Designing a minibinder against an LpdD-like protein

The target is the LpdD-like chaperone-like domain-containing protein from Paucilactobacillus wasatchensis.

Target sequence: MNVVVRFNVTKENYTMTAEVRTVGPDLTITVTGGDNPHVGTITAITDGTDFQTIQYPSHDGRLHKDNFISERIARQIQHHLTGSATVMAGVHVNHITKKQIAAAAPMSDNLAKQINDWLQQHPIEVKQPIYYGKNEQPH

Starting minibinder sequence: MEYRFEEEGNILYVYAKKVKDGKTYKGRLDMYFNDDGEIVDMKMKAKNPSEFKELVKDFIDFVMEFN

Computed backbone of the complex, before any changes:
């Protein structure tokens, strides 16, 4: 069964939300927050591989830098994965303060911990497919 | 990578540390803000500032996107 769960962290008057969706053994994770949530970066990872990151262009033509968040979370969940994970991130805070800048790393770490705690408490089950290949000869 | 932050007036001190292959990479990024909250300067305190800049590049890039 595929599951959707959301985790939140709020510090310094802004919130990051991680939406975690299971797809069989795999995860999609979307991290958004601040005043203009979006998807700016995608980090793809499995246990035992280096991650790969895609950065989308913004409306002004520069590449999004939300990989600070998506890569930070991906590194921390990597060894708890049963399959692949795709970590998408898009966080923007208008007129960001020093305290909000300082909060971004620990907020990302907090979300990664919530995800890891959830994975440990809810082991991902893969529904075993019906294998007609073994039985096709009797047909 | 570990981050620790201290604020003093218009300066944000960013301490960063990474251990890779038994070697420790660390330093401090000093971020200077004007009264409008814009970043106007950055300085690095590290044994090897060029190496430290590459270590924290993703953080700097992330922060400068807001500016």
């Amino acid at each position: 069964m595929n599951v959707v769960v959301r985790f939140n962290v709020t510090k310094e008057n802004y919130t990051m939300t991680a939406e975690v969706r299971t797809v069989g053994p795999d995860l999609t994770i979307t991290v958004t927050g601040g005043d203009n949530p979006h998807v700016g970066t995608i980090t793809a990872i499995t246990d035992g591989t280096d991650f790969q990151t895609i950065q989308y262009p913004s409306h002004d033509g520069r590449l999004h830098k939300d990989n600070f968040i998506s890569e930070r979370i991906a590194r921390q969940i990597q060894h708890h994965l049963t399959g692949s994970a795709t970590v998408m991130a898009g966080v923007h805070v208008n007129h960001i303060t020093k305290k909000q800048i300082a909060a971004a790393a620990p907020m990302s770490d907090n979300l990664a911990k919530q995800i890891n705690d959830w994975l440990q408490q809810h082991p991902i089950e893969v529904k075993q497919p019906i294998y007609y290949g073994k039985n096709e000869q009797p047909h | 990578m570990e981050y620790r932050f201290e604020e003093e007036g218009n300066i944000l001190y960013v301490y960063a540390k990474k251990v890779k292959d038994g070697k420790t990479y660390k330093g401090r990024l000093d971020m200077y803000f004007n009264d409008d909250g814009e970043i106007v300067d950055m300085k690095m305190k590290a044994k090897n500032p060029s190496e430290f800049k590459e270590l924290v590049k993703d953080f700097i890039d992330f922060v400068m996107e807001f500016n």

All structures and outcomes here are computed predictions, plausible but unconfirmed by measurement.

Mutant 1. The binder edits p.Phe5Trp and p.Asn10Glu make the modelled interaction much weaker than in the starting design, which remains the baseline, the best design so far. Phe5, on the binder's first strand, rests against target Ala102 and Ala105, while loop residue Asn10 only grazes target Lys98. The mutant cannot be placed reliably on the target. Tryptophan may be too bulky beside the alanines, but the effects of the two edits cannot be separated.

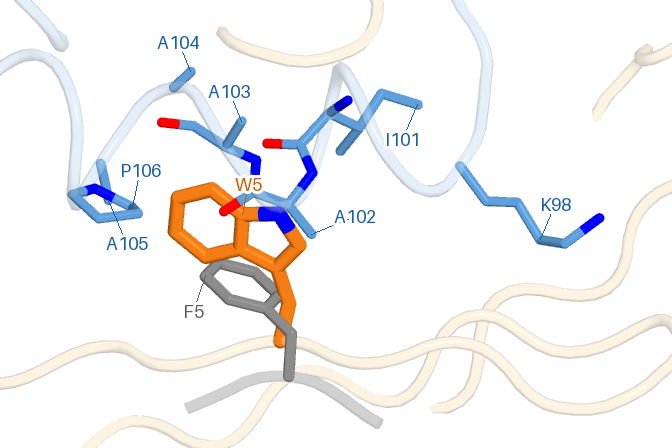
The p.Phe5Trp edit, overlaid on the baseline's pose, has the old side chain in gray, the new in orange and target residues, including Ala102 and Ala105, in blue. The close-ups each come from a single predicted structure, whose polar contacts are dashed; the discussion ignores those that don't recur across predictions.

Mutant 2. The edit p.Tyr3Trp is predicted to be very harmful. Tyr3, also on the first strand, lies against target Phe68, Arg72 and Ala105, and with tryptophan no dependable arrangement emerges. Aromatic character alone seems insufficient: the larger double ring may not fit the space that tyrosine fills.

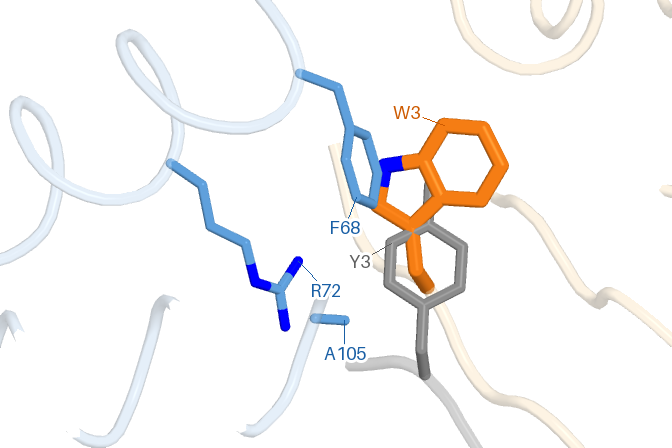
Binder edit p.Tyr3Trp is shown with target Phe68, Arg72 and Ala105.

Mutant 3. With p.Phe33Gln, the modelled interaction gets far weaker. Phe33, on the third strand, meets target Lys98 and Ile101, whereas the mutant's position is too uncertain to assign contacts. Lysine has a long hydrocarbon stem beneath its charge, so these target residues probably offer a greasy surface that suits a ring better than a polar amide.

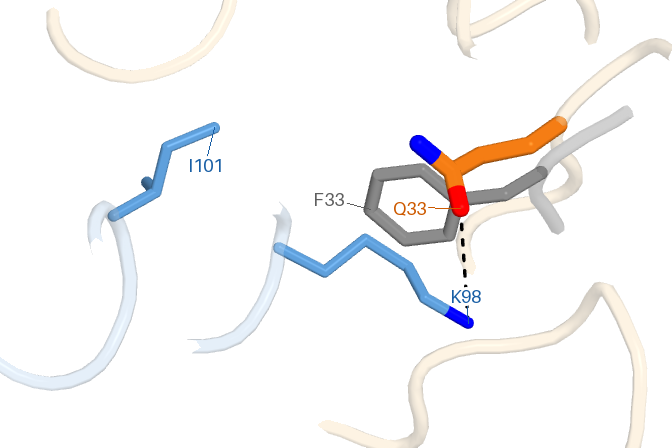
Target Lys98 and Ile101 appear beside binder edit p.Phe33Gln.

Mutant 4. A large predicted weakening follows p.Leu12Ala. Leu12 reaches from the second strand to the same target pair, Lys98 and Ile101. With alanine, the model no longer settles on a bound arrangement, plausibly because a methyl group is too short to fill the space between strand and target.

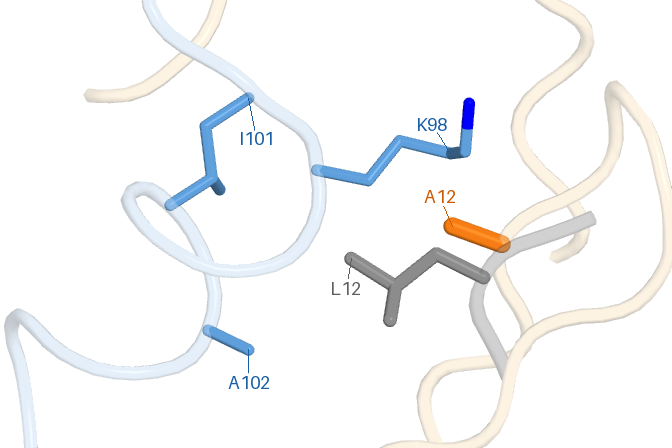
Binder edit p.Leu12Ala is drawn with target Lys98, Ile101 and Ala102.

Mutant 5. Together, p.Ile11Arg and p.Phe62Leu are predicted to be very harmful. Ile11, on the second strand, hardly reaches target Lys98, but Phe62, on the binder's helix, nestles among target Lys65, Phe68, Ile69 and Ala104. The mutant has no trustworthy placement. The old contacts point to the lost ring as the likelier cause, although this pair alone cannot establish that.

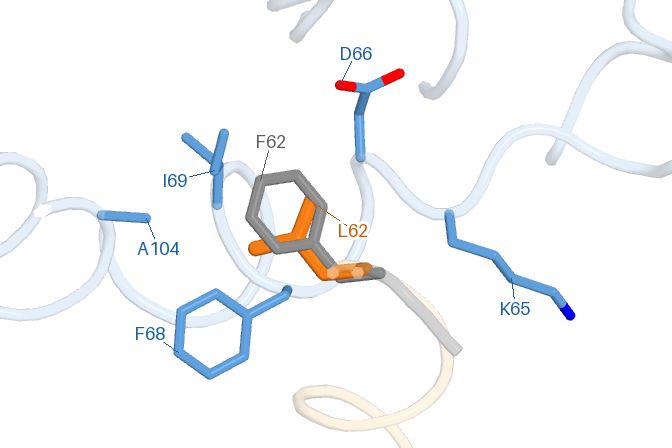
The p.Phe62Leu edit appears among target Lys65, Phe68, Ile69 and Ala104.

Mutant 6. Combining p.Glu7Ser with p.Phe62Leu makes the modelled interaction much weaker. Glu7, on the first strand, forms salt bridges with target Lys98 and Lys99, which short, neutral serine cannot do. Charge pairing and the Phe62 ring are thus removed at once, and the resulting complex is too uncertain to apportion the damage.

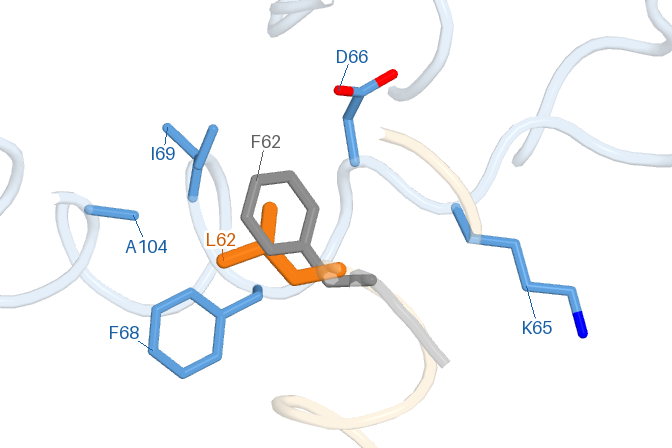
Target Lys65, Asp66, Phe68, Ile69 and Ala104 are drawn around binder edit p.Phe62Leu.

Mutant 7. On its own, p.Phe62Leu is predicted to be very harmful. The contacts of Phe62 with target Lys65, Phe68, Ile69 and Ala104 again give way to an unresolved interface. Leucine is hydrophobic, but apparently lacks the reach or flat face needed here. This edit suffices to account for the previous two results, leaving the effects of its partners unknown.

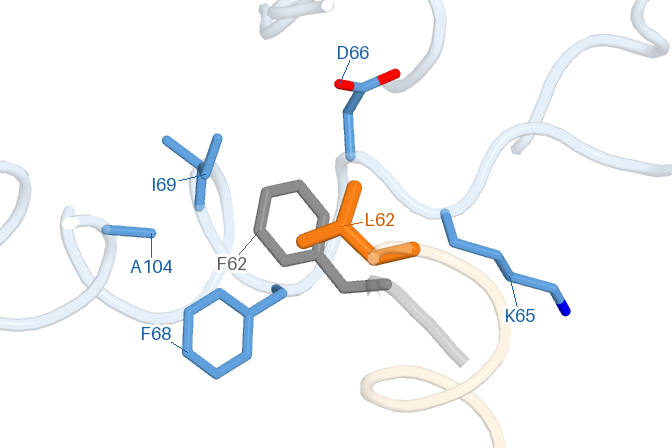
The single edit p.Phe62Leu is shown near target Lys65, Phe68, Ile69 and Ala104.

Mutant 8. With p.Met42Tyr, the modelled interaction gets stronger, and this mutant becomes the baseline. Neither side chain at this fourth-strand position keeps a consistent contact with the target. Elsewhere, binder Asp58 now leans against target Phe68. Tyrosine might adjust how the binder presents its helix, but no direct contact explains the gain.

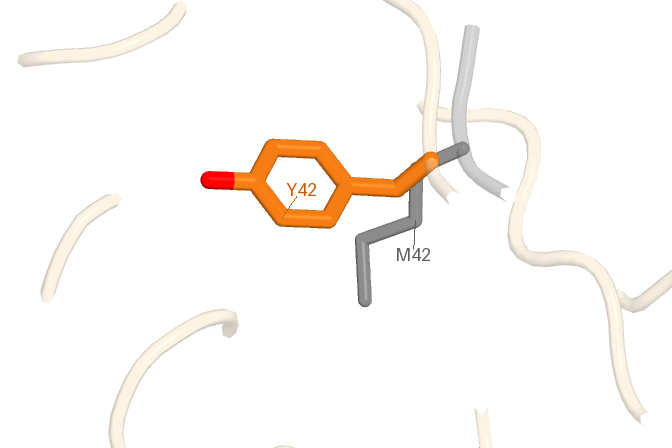
Binder edit p.Met42Tyr is shown, with no target residue near enough to draw.

Mutant 9. The edit p.Phe5Leu greatly weakens the modelled interaction. In the current baseline Phe5 sits against target Ala102, and with leucine the binder finds no convincing position. A broad ring may cover this small target side chain better than a branched one does. Mutant 1 suggests, less cleanly, that a bigger ring is no substitute either.

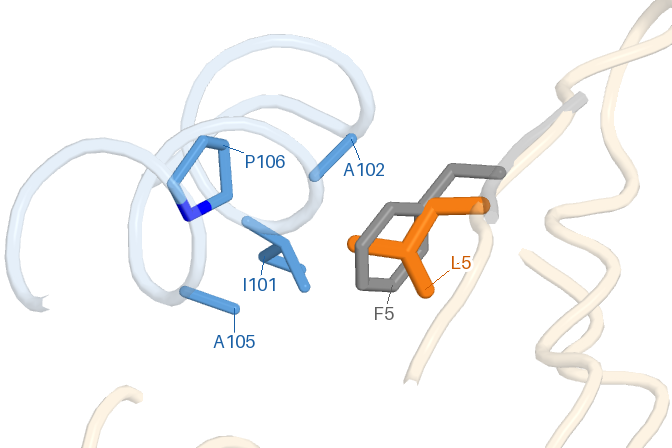
Binder edit p.Phe5Leu appears with target Ile101, Ala102, Ala105 and Pro106.

Mutant 10. The edit p.Val63Ala is predicted to be helpful and joins Tyr42 in the baseline. Val63, on the helix, presses against target Ile101, which alanine only skims. Binder Leu12 also loses its contact with that isoleucine, while binder Phe5 regains target Ala105 and binder Glu7 settles against target Lys99. The smaller side chain perhaps lets the binder shift into a better overall fit.

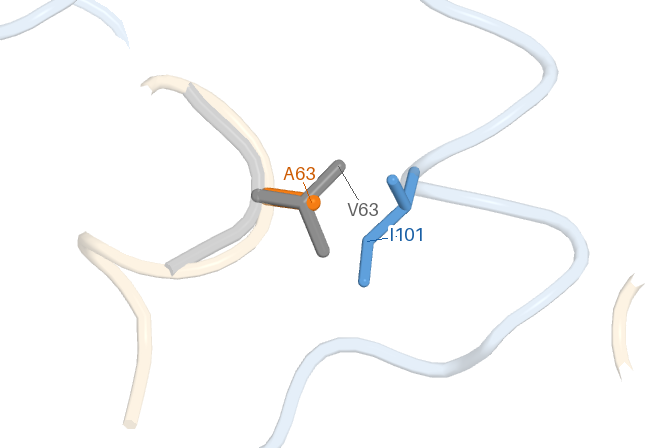
Target Ile101 is drawn beside binder edit p.Val63Ala.

Mutant 11. After p.Glu7Leu, the modelled interaction gets weaker. Leucine still lies along target Lys98 and Lys99, but the salt bridges disappear, and binder Asp58 loses contact with target Phe68. Since the local packing survives, the negative charge is probably what makes glutamate preferable beside these lysines.

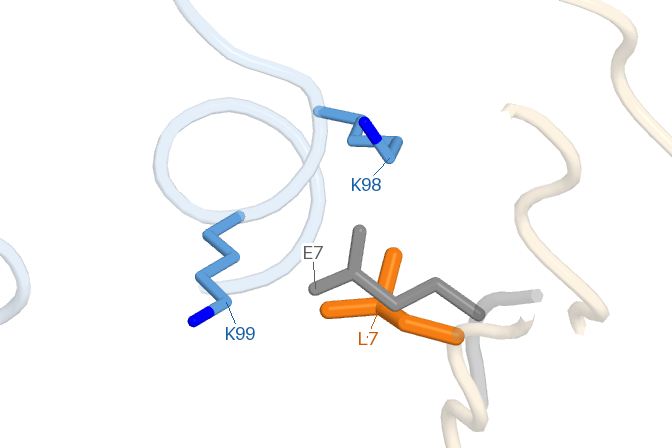
Binder edit p.Glu7Leu is shown with target Lys98 and Lys99.

Mutant 12. The edit p.Asn67Gln is predicted to be harmless, with no clear gain, and is not kept. Both asparagine and glutamine at the binder's C terminus merely brush target Arg62. Lengthening an amide side chain by one carbon seems to matter little at this fringe of the interface.

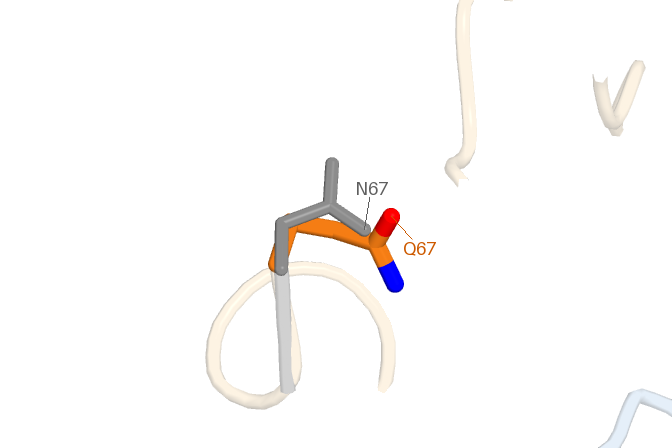
Binder edit p.Asn67Gln appears without target residues, none being close enough to draw.

Mutant 13. Introducing p.Phe33Asp is predicted to be harmful. Aspartate stays against target Lys98 and adds a salt bridge to it, but gives up the ring's contact with target Ile101. Binder Glu65 also loses its hydrogen bond to target His64. Taken with mutant 3, this suggests that position 33 needs to cover the isoleucine, and that a charge pair compensates only in part.

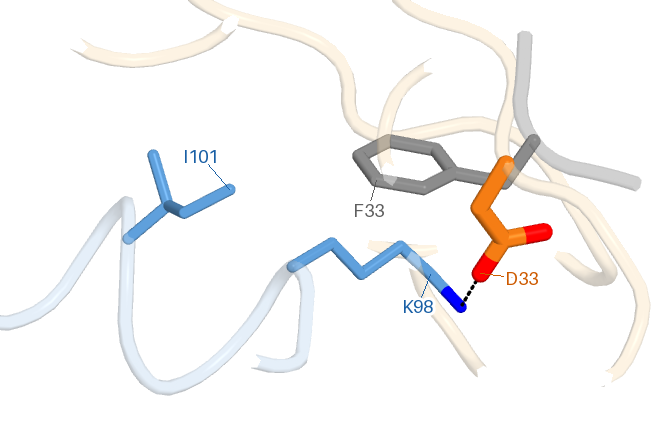
Target Lys98 and Ile101 accompany binder edit p.Phe33Asp.

Mutant 14. The pair p.Leu12Ser and p.Phe62Tyr leaves the modelled interaction far weaker. In the baseline, Leu12 touches target Lys98 and Ala102, and Phe62 touches target Phe68, Ile69 and Ala104; the mutant's contacts cannot be read with confidence. Each edit brings a hydroxyl into largely nonpolar surroundings, where burial without a hydrogen-bond partner is costly. Either or both could be responsible.

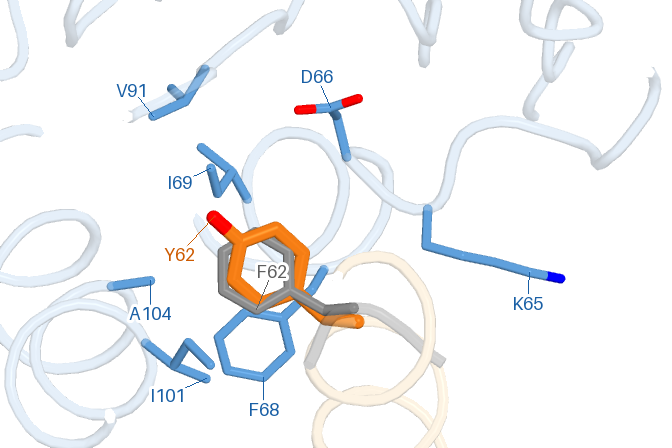
The p.Phe62Tyr edit is shown among target residues including Phe68, Ile69, Val91 and Ala104.

Mutant 15. Made in the baseline that now carries Tyr42 and Ala63, p.Phe62Leu is predicted to be very harmful. This time the new contacts are visible: leucine keeps target Phe68 but loses target Ile69 and Ala104. Binder Phe66 gains a contact with target Val91, which does not rescue the design. This supports the idea that leucine cannot span the patch.

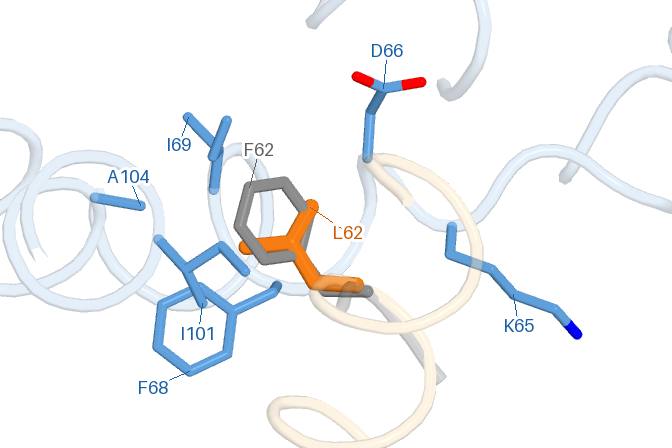
Binder edit p.Phe62Leu is drawn near target Phe68, Ile69, Ile101 and Ala104.

Mutant 16. With p.Glu38Arg and p.Glu65Gln, the modelled interaction gets stronger, and both edits enter the baseline. Loop position 38 has no lasting target contact before or after. On the helix, Gln65 still rests on target Lys65 and hydrogen-bonds to its backbone. It loses glutamate's hydrogen bond and packing with target His64, but no longer holds a negative charge near target Asp66. Relief of that repulsion is a reasonable explanation, though neither edit is tested alone.

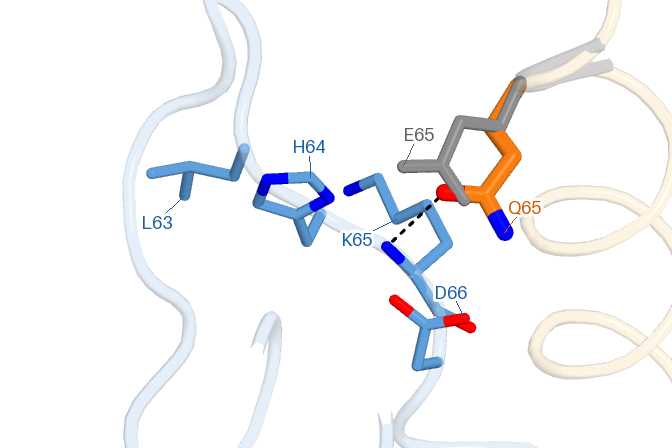
The p.Glu65Gln edit appears with target Leu63, His64, Lys65 and Asp66.

Mutant 17. The edit p.Asn10Leu leaves the modelled interaction about the same, so the baseline stands. This loop position makes only glancing contact with target Lys98, whichever residue occupies it. A hydrophobic side chain presumably earns little when it has almost no target surface to cover.

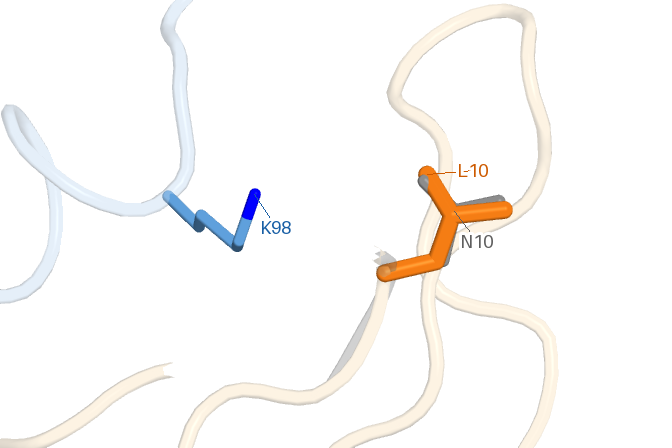
Binder edit p.Asn10Leu is shown beside target Lys98.

Mutant 18. In combination, p.Tyr3Asn and p.Asn10Gln are predicted to be harmful. Asn3 hydrogen-bonds to target Arg72 but lacks tyrosine's packing against target Phe68, Arg72 and Ala105, and the backbone of binder Met1 loses its hydrogen bond to that arginine. Gln10 stays at the margin of target Lys98. Because position 10 tolerates leucine, the missing ring at position 3 is the more probable cause.

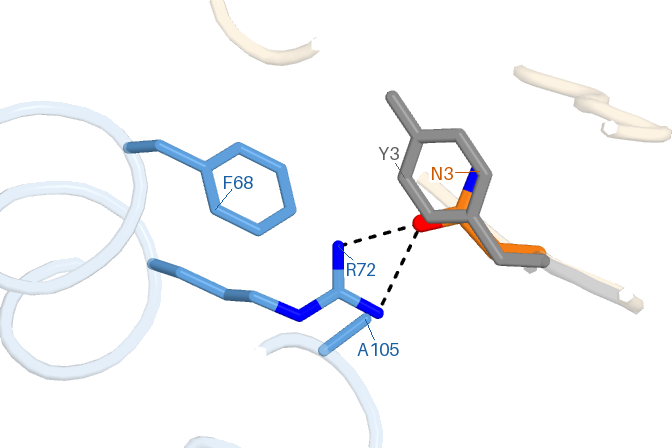
Target Phe68, Arg72 and Ala105 are drawn with binder edit p.Tyr3Asn.

Mutant 19. The edit p.Gln65Ser is predicted to be harmless, but is not carried forward. Serine still touches target Lys65 without the hydrogen bond to its backbone, while binder Asp61 gains a salt bridge to the same lysine. These changes may offset each other, or the main requirement may simply be a neutral residue near target Asp66.

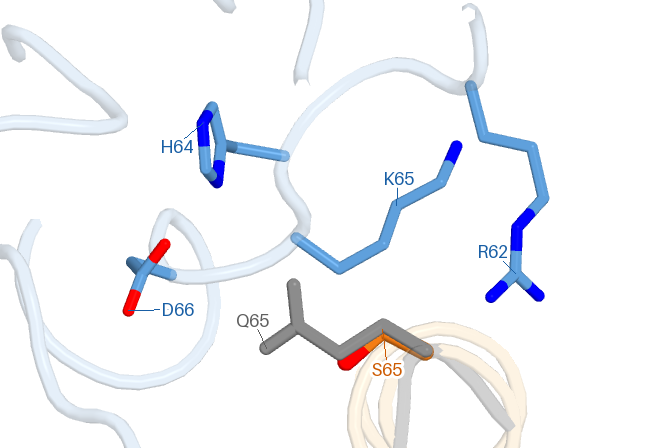
Binder edit p.Gln65Ser appears with target Arg62, His64, Lys65 and Asp66.

The best design overall is mutant 16, which carries p.Glu38Arg, p.Met42Tyr, p.Val63Ala and p.Glu65Gln. Its modelled interaction is much stronger than that of the starting design, and its interface is predicted with confidence.

Final sequence: MEYRFEEEGNILYVYAKKVKDGKTYKGRLDMYFNDDGRIVDYKMKAKNPSEFKELVKDFIDFAMQFN

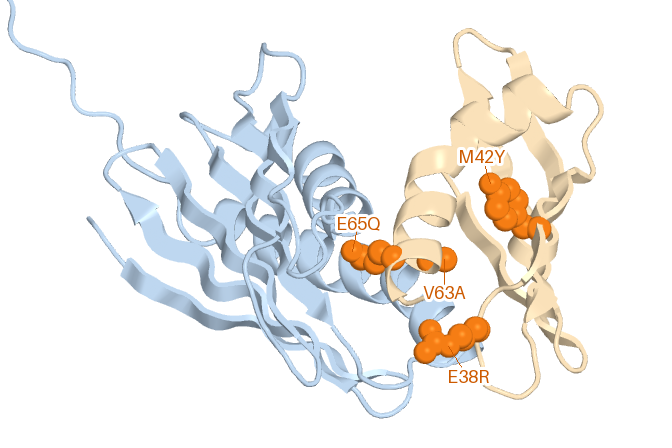
The whole final complex shows the target in pale blue and the binder in pale orange, with side chains that differ from the start as orange spheres.

For this target, the predictions favor a binder that covers the nonpolar surface around target Phe68, Ile69, Ile101, Ala102, Ala104 and Ala105 with closely fitting side chains. The clearest preference is for phenylalanine at binder position 62, supported by tyrosine at 3, phenylalanine at 5 and 33, and leucine at 12. Binder Phe59 and Phe66 also contact the target, but their importance is untested. Larger is not always better, since position 63 prefers alanine to valine.

Around this core, the predictions favor glutamate at binder position 7, facing target Lys98 and Lys99, and probably a neutral polar residue at 65, near target Asp66. Tyr42 appears to help the binder indirectly, Arg38 is supported only alongside Gln65, and positions 10 and 67 accept the single edits tried. The changes to avoid are shrinking the core rings or Leu12, enlarging the first-strand rings to tryptophan, removing the charge at position 7, and trading broad nonpolar contact for a hydrogen bond or salt bridge.